Interviewer: How does a binder cover a patch where greasy side chains sit right beside charged ones? That is the problem posed by this site on a LysM peptidoglycan-binding domain-containing protein from Nonlabens sp., and the binder is a nanobody.

The target sequence is: MVKEKYQSVLDLGEKLNIQNGDVKINGDTLEIRGTAATPYHKNLLLDEIKKIGGASPSDLIADIKVADESIYAKHVVKNGESLSLIATHYFKNPLRYRQIFVANIDILKNPDLIHTGQELVIPNL

The starting nanobody is: DVQLQASGGGSVQAGGSLRLSCVASQNILDDYIMGWYRQVPGSQRERVALIFGRVKKYAGSVEGRFTISRDNAKNSIYLQMNNLKPEDSAVYYCRAEGSNDYWGQGTQVTVSS

In silico complex, binder last:
């Protein structure tokens, strides 16, 4: 069944607390709708869909909106992280640490001094 | 070896506007965090606005009134200052922050009540 095939997408949506979610089966097609908190959360869902059904799956229709498009994500600093590592995670480019620094100057004095537990805004580029 | 030249300061009455310009001697805007800082005599320089790429950030005291912008073709950044208040009076400095740290000479902004 198509729902069982995409169960990990539905589980991820629940983990990410997708709002106003709706799941329908229309013949052999799974139709999913909802609102992700950020563009990052939406992209996590889209990536999981691609992992299962490929780039353009014929058996799934997704209509995922984004509640807050003013930022890309929020990130809680983990032990041992640097802005460059965080930039690599979100943008696959450590030089993007500069955009993260500028977005967070209210709490960051310099780009080399971040602490575990700080919540950083990851900006749209 | 990079020089920053700030201009556009002057005297205005409260509620007025000024536009500051900062021209870099080299093409650095894609590699340096650019910004405006200000200083009142006897105080530390305070951050006013930063820009890198399309990401901008402002001090809370100026947000909604000031706009930082850049023109890569002219190696320049700008600070449009609207609805000026007497507490905005200061010397304004531009800065390029990256592999090196460059400061421009200040330009005086004086806002009378």
């Amino acid at each position: 069944m198509v729902k069982e095939k995409y169960q990990s997408v539905l589980d991820l949506g629940e983990k990410l607390n997708i709002q106003n979610g709706d799941v329908k089966i229309n013949g052999d097609t799974l139709e999913i709708r909802g609102t992700a908190a950020t563009p990052y959360h939406k992209n996590l869902l889209l990536d999981e869909i691609k992992k299962i059904g490929g780039a353009s799956p014929s058996d799934l229709i997704a209509d995922i909106k984004v509640a807050d498009e003013s930022i890309y994500a929020k990130h809680v600093v983990k032990n041992g992280e640097s802005l460059s590592l965080i930039a690599t995670h979100y943008f696959k480019n450590p030089l993007r640490y500069r955009q993260i620094f500028v977005a967070n100057i209210d709490i960051l004095k310099n780009p080399d001094l971040i602490h575990t537990g700080q919540e950083l805004v990851i900006p749209n580029l | 070896d990079v020089q920053l030249q700030a201009s556009g300061g002057g005297s205005v009455q409260a509620g007025g506007s000024l536009r500051l310009s900062c021209v870099a001697s080299q093409n650095i805007l894609d590699d340096y965090i650019m910004g405006w800082y200000r200083q009142v005599p006897g105080s530390q320089r305070e951050r006013v606005a930063l820009i890198f790429g399309r990401v901008k950030k402002y001090a809370g005291s100026v947000e909604g009134r000031f706009t930082i912008s850049r023109d890569n073709a002219k190696n320049s950044i700008y600070l449009q200052m609207n609805n000026l208040k007497p507490e905005d009076s200061a010397v304004y400095y531009c800065r390029a922050e990256g592999s090196n740290d460059y400061w421009g000479q200040g330009t005086q902004v004086t806002v009378s009540s």

Designer: The target's helices present Phe101, Val102 and Ile105 among Arg98, Gln99 and Asp106, with Pro111 and Pro123 in nearby loops. The nanobody meets the site through CDR1, CDR2 and its framework residue Arg47. Numbering runs sequentially along each chain, with no antibody scheme. However reasonable they seem, all structures and binding outcomes here are computed, not measured.

Interviewer: The first round pairs Ile33Pro in CDR1 with Leu50Tyr in CDR2. What happens?

Designer: Ile33 rests on target Arg98, Phe101 and Val102, and Leu50 on target Ile105. The pair comes out behind in the prediction, so the starting design remains the reference, meaning the best so far. No reliable pose emerges. Proline may distort the backbone, or tyrosine may crowd the interface.

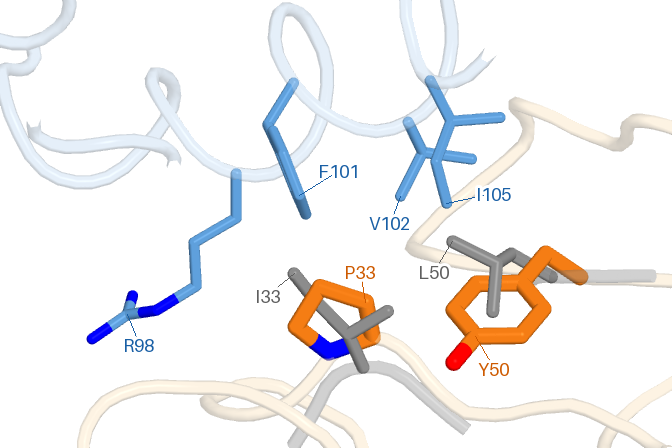
Ile33Pro and Leu50Tyr by target Arg98, Phe101, Val102 and Ile105, with old side chains gray, new ones orange and target residues blue. The close-ups each come from a single predicted structure, whose polar contacts are dashed; the text goes by what most predictions agree on, which may be fewer bonds.

Interviewer: What about Lys57Ala, in CDR2?

Designer: Lys57 lies against target Val102 and Ile105 and forms a salt bridge with Asp106. Computed binding goes up, and this becomes the reference. Alanine keeps both hydrophobic contacts without the bridge. Perhaps that ion pair does not repay the cost of confining a long, charged side chain beside nonpolar ones.

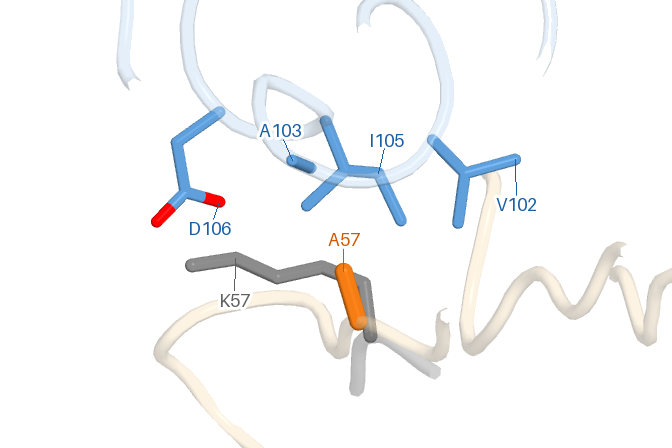
Lys57Ala beside target Val102, Ile105 and Asp106.

Interviewer: And Ile33Tyr with Phe52Tyr?

Designer: Ile33 covers target Arg98, Phe101 and Val102, while Phe52, in CDR2, leans on target Arg98 and Gln99. The calculation strongly disfavors the pair and offers no dependable pose. Both substitutions add size and a hydroxyl, and either could be hard to accommodate.

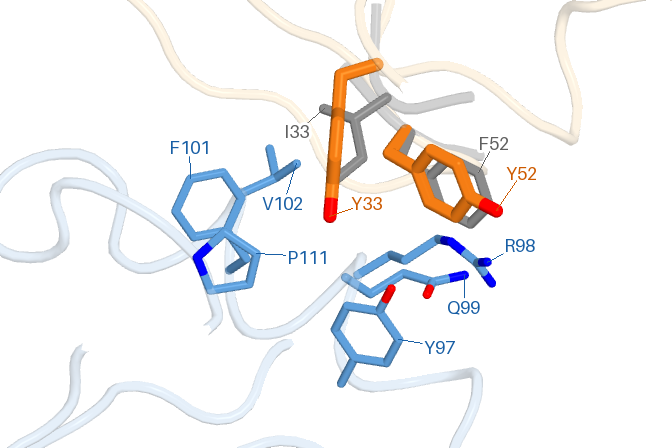
Ile33Tyr and Phe52Tyr near target Arg98, Gln99, Phe101 and Val102.

Interviewer: How do Ala57Leu and Ala59Lys fare in CDR2?

Designer: Ala57 contacts target Val102 and Ile105, and Ala59 just grazes target Ile105 and Asp106. This variant is far less likely to bind, by the model, and cannot be placed with confidence. Space may be limited, though the earlier lysine fits at binder position 57, so leucine's branching could matter more than its size.

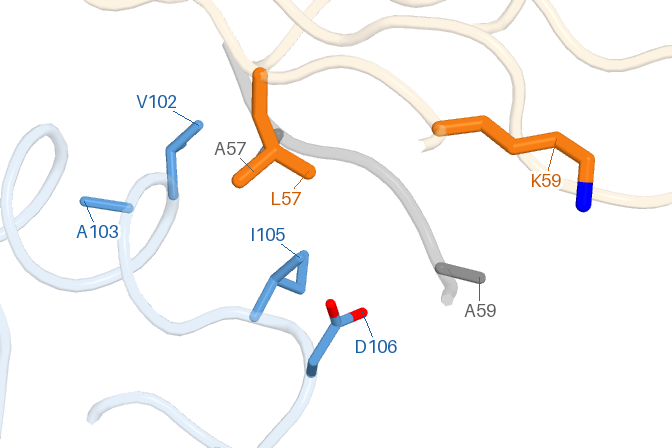
Ala57Leu and Ala59Lys with target Val102, Ile105 and Asp106.

Interviewer: What comes of Asp30Leu, in CDR1, with Phe52Tyr?

Designer: Asp30 only brushes target Arg98, which Phe52 contacts along with target Gln99. Computed binding drops sharply, with no trustworthy pose. Tyrosine at binder position 52 is again a suspect, but losing a surface charge may also contribute.

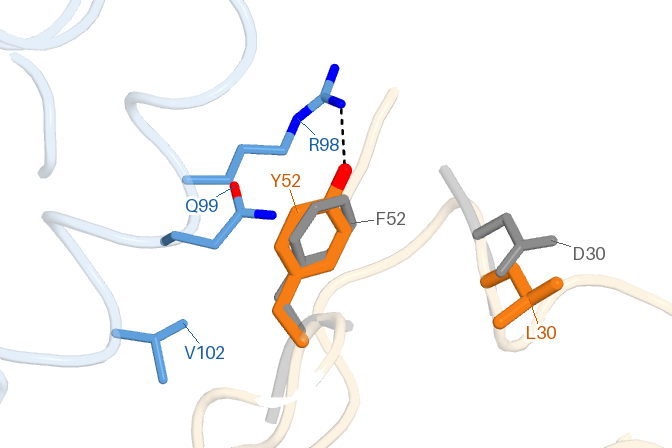
Asp30Leu and Phe52Tyr near target Arg98, Gln99 and Val102.

Interviewer: What does Val55Asp do alone?

Designer: Val55, in CDR2, nestles among target Gln99, Val102, Ala103 and Pro123. The substitution underperforms badly in silico, and the complex has no clear arrangement. Aspartate would probably have to shed water in a mostly nonpolar hollow with no positive partner.

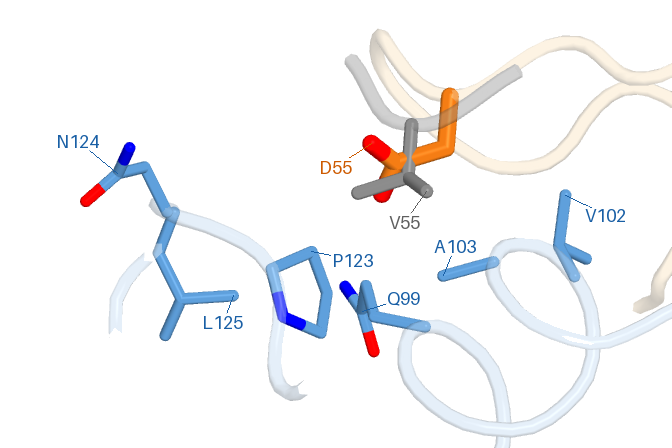
Val55Asp among target Gln99, Val102, Ala103 and Pro123.

Interviewer: And Ile33Met together with Arg54Val?

Designer: Ile33 sits on target Arg98, Phe101 and Val102, while Arg54, in CDR2, hardly reaches target Leu125. The pair falls far behind in the prediction, leaving no reliable contacts to inspect. Flexible methionine may fit less snugly than isoleucine, but its effect cannot be separated from the loss of arginine.

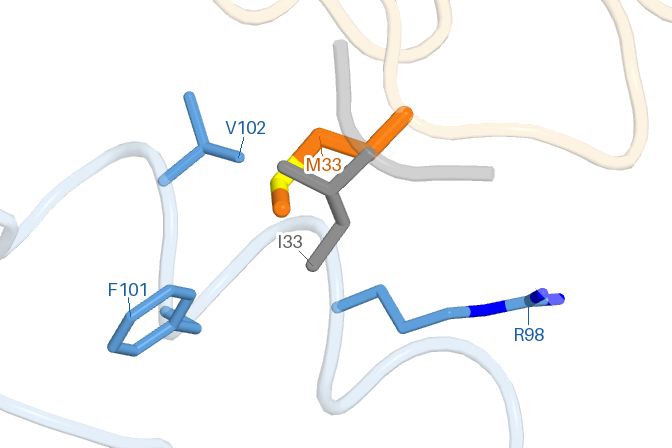
Ile33Met against target Arg98, Phe101 and Val102.

Interviewer: This round combines Ala59Val with Glu97Phe, in CDR3. How does it go?

Designer: Both old residues are marginal, Ala59 near target Ile105 and Asp106, and Glu97 near target Phe101 and Pro111. The calculation favors the pair, which becomes the reference. Val59 stays marginal, while Phe97 settles against target Pro111. Aromatic rings pair well with proline, making that the likelier explanation, though this round does not isolate it.

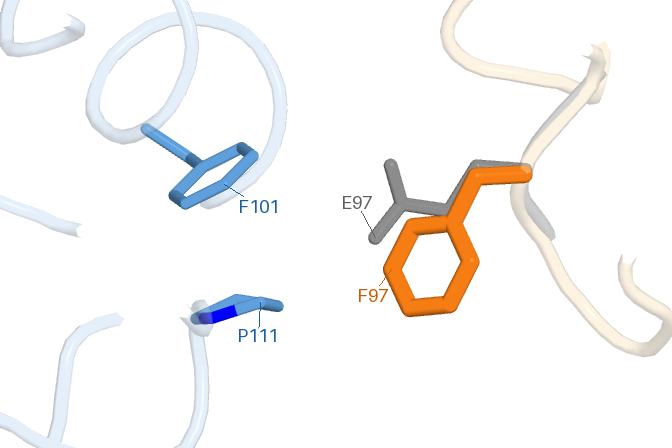
Glu97Phe beside target Phe101 and Pro111.

Interviewer: What about Asp31Glu and Ile33Leu, both in CDR1?

Designer: In the reference, Asp31 skims target Arg98, and Ile33 contacts target Arg98, Phe101 and Val102. Computed binding goes down steeply. Glu31 makes a backbone hydrogen bond to that arginine, but Leu33 loses it and keeps only the other two contacts. The position of isoleucine's branch may matter, although glutamate could share the blame.

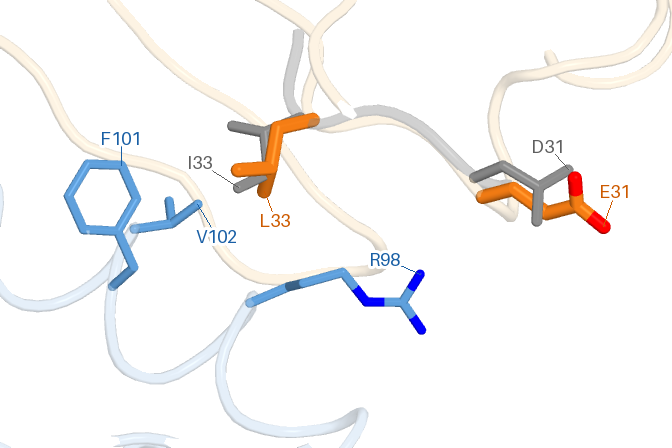
Asp31Glu and Ile33Leu by target Arg98, Phe101 and Val102.

Interviewer: And Tyr58Lys, in CDR2?

Designer: Tyr58 lightly touches target Ile105 and Asp106. The prediction is essentially level, so the reference stays. Lysine grazes only target Ile105, suggesting that the ring contributes little at this edge.

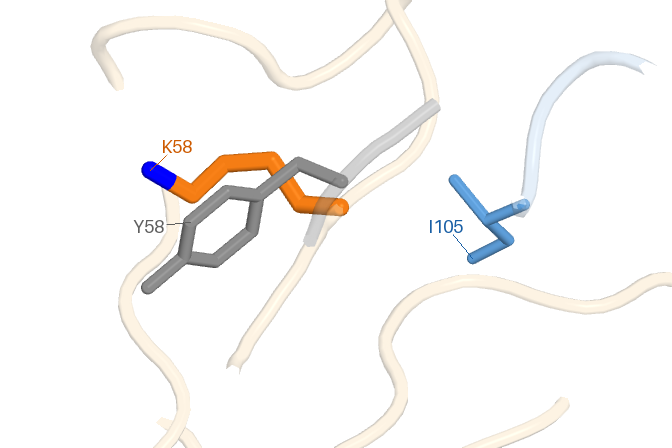
Tyr58Lys next to target Ile105.

Interviewer: How do Ile51Leu and Phe52Gln compare?

Designer: Ile51, also in CDR2, scarcely meets target Val102, and Phe52 lies along target Arg98 and Gln99. Computed binding is about unchanged, and neither substitution is kept. Both new residues preserve those contacts, so an aromatic ring seems unnecessary against these long polar side chains.

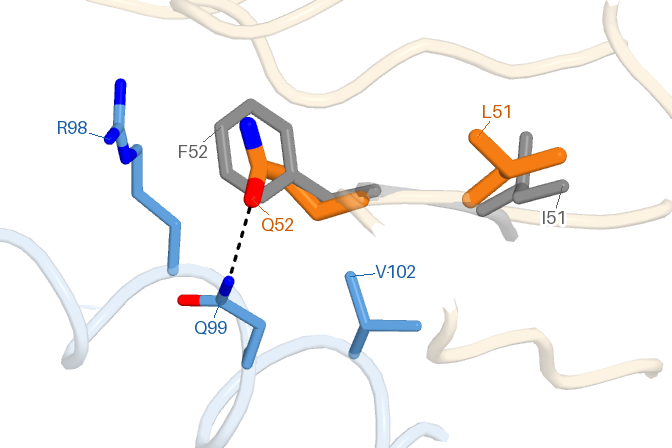
Ile51Leu and Phe52Gln with target Arg98, Gln99 and Val102.

Interviewer: What happens with Ile33Gln by itself?

Designer: Ile33 spans target Arg98, Phe101 and Val102. By the model, the variant is much less likely to bind, and no convincing pose appears. This time the loss belongs to one position. A polar amide is presumably a poor replacement for branched hydrocarbon against phenylalanine and valine.

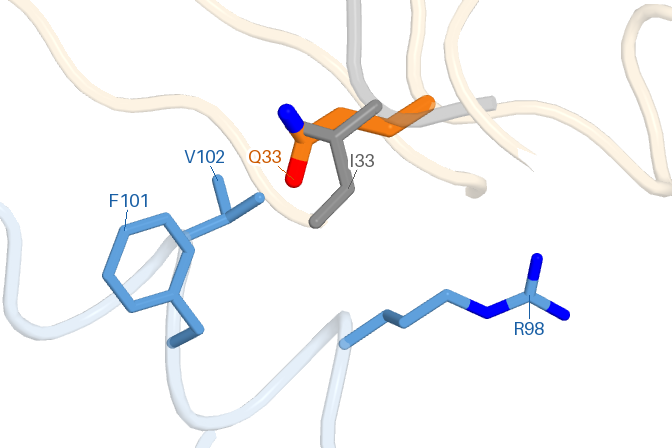
Ile33Gln facing target Arg98, Phe101 and Val102.

Interviewer: And Lys56Asp with Tyr58Trp, in CDR2?

Designer: Lys56 makes only glancing contact with target Val102, as Tyr58 does with target Ile105 and Asp106. The pair is heavily disfavored by the calculation and has no settled pose. Such faint original contacts do not explain the result, though charge reversal or added bulk might.

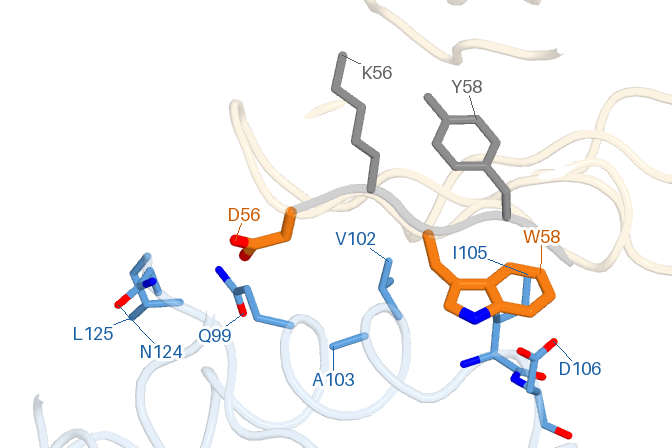
Lys56Asp and Tyr58Trp laid onto the reference pose, near target Val102, Ile105 and Asp106.

Interviewer: What does Phe97Pro do?

Designer: Phe97 rests on target Pro111. The variant underperforms in silico, so phenylalanine stays. Pro97 makes no lasting contact with the target, which supports a role for the aromatic ring, although proline may also reshape CDR3.

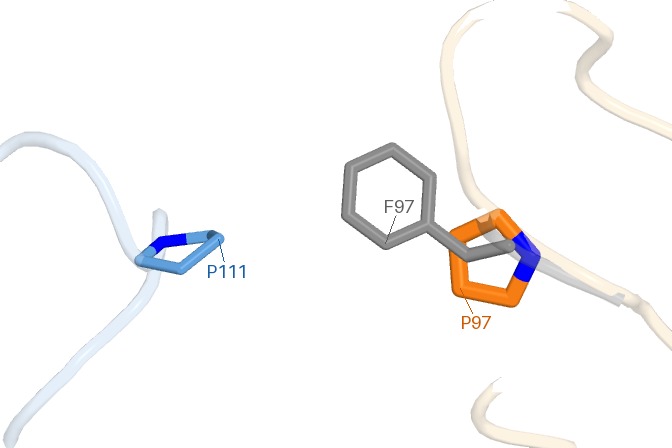
Phe97Pro beside target Pro111.

Interviewer: How about Phe52Tyr with Val55Phe?

Designer: Phe52 meets target Arg98 and Gln99, and Val55 meets target Gln99, Val102, Ala103 and Pro123. The pair comes out far behind in the prediction. Tyr52 keeps its contacts and adds a hydrogen bond to target Arg98, and binder Arg47 picks up target Lys109. Phe55, however, contacts only target Gln99 and Leu125, which suggests that it sits outside valine's hollow.

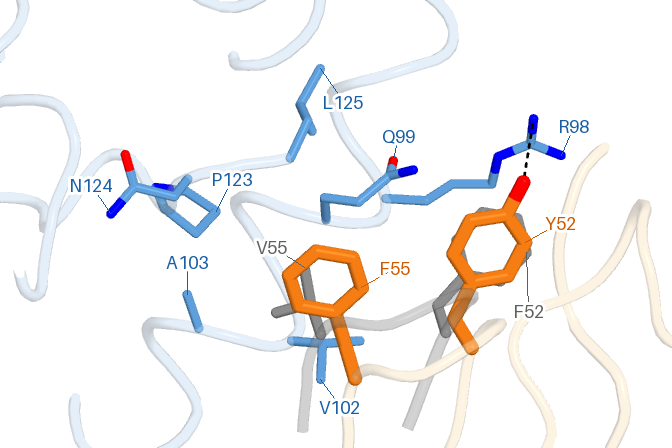
Phe52Tyr and Val55Phe among target Arg98, Gln99, Val102, Pro123 and Leu125.

Interviewer: And Asp30Ser with Val55Asp?

Designer: Asp30 is at the fringe of target Arg98, while Val55 fills the hollow by target Val102 and Pro123. Computed binding falls a long way. Ser30 has no stable contact, and Asp55 merely skims target Gln99 and Val102. Binder Arg47 gains target Lys109, but binder Ile33 loses target Val102. Given its effect alone, the new aspartate is probably the main cause.

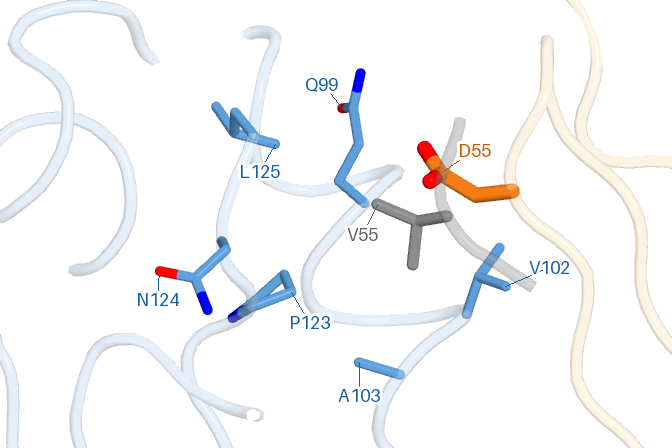
Val55Asp near target Gln99, Val102, Ala103 and Pro123.

Interviewer: What follows from Tyr58Glu with Val59Ala?

Designer: Both old residues just brush target Ile105 and Asp106. This variant outperforms the reference in silico and replaces it. Glu58 grazes target Ile105, and the restored Ala59 grazes both. Binder Gly60, in the framework, gains a backbone hydrogen bond to target Asp106, while binder Ile33 loses target Val102. A small shift in seating may be responsible, but neither substitution can take sole credit.

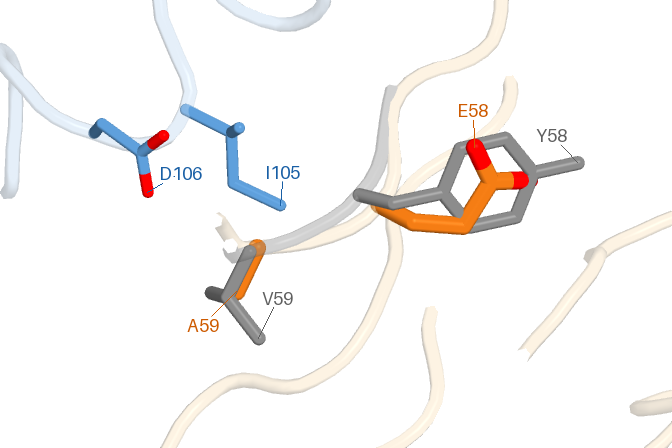
Tyr58Glu and Val59Ala beside target Ile105 and Asp106.

Interviewer: What about Phe52Glu with Val55Tyr?

Designer: Phe52 lies on target Arg98 and Gln99, and Val55 now on target Gln99, Val102 and Pro123. The calculation strongly disfavors the pair. Yet Glu52 forms a salt bridge with target Arg98 and a hydrogen bond to Gln99, and Tyr55 adds target Ala103 and Leu125. Binder Asp31 gains a backbone hydrogen bond to target Arg98, and binder Arg47 trades packing against target Ile105 for Lys109. The contacts do not readily explain the loss; burying polar groups may cost more than it returns.

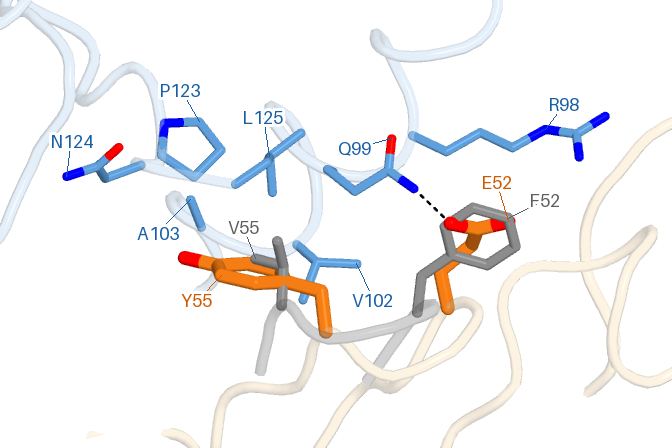
Phe52Glu and Val55Tyr among target Arg98, Gln99, Val102, Pro123 and Leu125.

Interviewer: And Val55Ile?

Designer: Val55 contacts target Gln99, Val102 and Pro123. By the model, the variant is about as likely to bind, so valine stays. Isoleucine keeps those contacts and adds target Ala103, suggesting that the hollow tolerates an extra carbon without rewarding it.

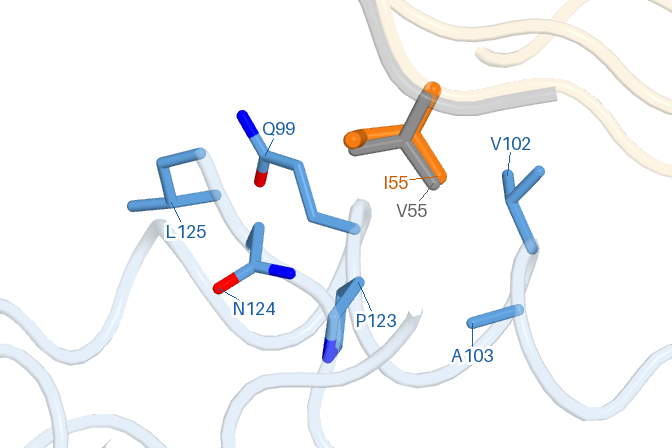
Val55Ile among target Gln99, Val102, Ala103 and Pro123.

Interviewer: Which design is best overall?

Designer: The one carrying Lys57Ala, Tyr58Glu and Glu97Phe. It comes out far ahead of the start in the prediction, with moderate confidence in its modelled interface.

Its sequence is: DVQLQASGGGSVQAGGSLRLSCVASQNILDDYIMGWYRQVPGSQRERVALIFGRVKAEAGSVEGRFTISRDNAKNSIYLQMNNLKPEDSAVYYCRAFGSNDYWGQGTQVTVSS

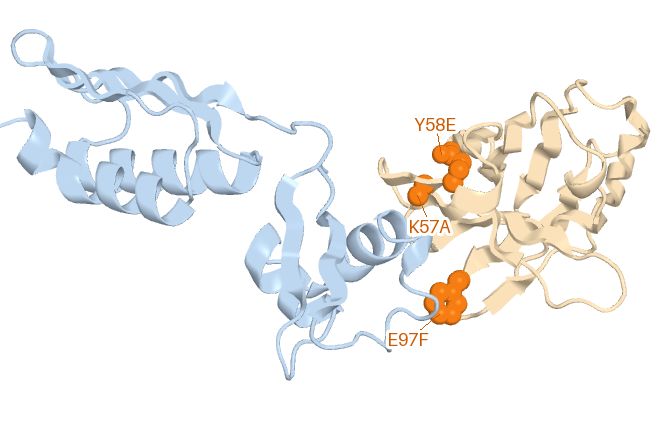
The whole final complex, with the target pale blue, the binder pale orange and side chains that differ from the start as orange spheres.

Interviewer: So what does this target want from a binder?

Designer: The predictions favor compact hydrophobic side chains over its helical patch: isoleucine at binder position 33 against target Arg98 and Phe101, valine or isoleucine at 55 by target Val102 and Pro123, and alanine at 57 against target Val102 and Ile105. They also favor phenylalanine at binder position 97, on target Pro111.

Around these, binder Leu50 covers target Phe101, Val102 and Ile105, binder Arg47 hydrogen-bonds to the backbone of target Ile105, Leu108 and Lys109, and binder Gly60 bonds through its backbone to target Asp106. Glutamate and alanine are favored together at binder positions 58 and 59, and position 52 accepts phenylalanine or, alongside Leu51, glutamine.

The clearest things to avoid in the binder are glutamine at 33, aspartate at 55 and proline at 97. Other replacements at 33, aromatics at 55 and tyrosine at 52 are also disfavored, though only seen in pairs. At this site, the predictions appear to reward close nonpolar fit more than extra salt bridges.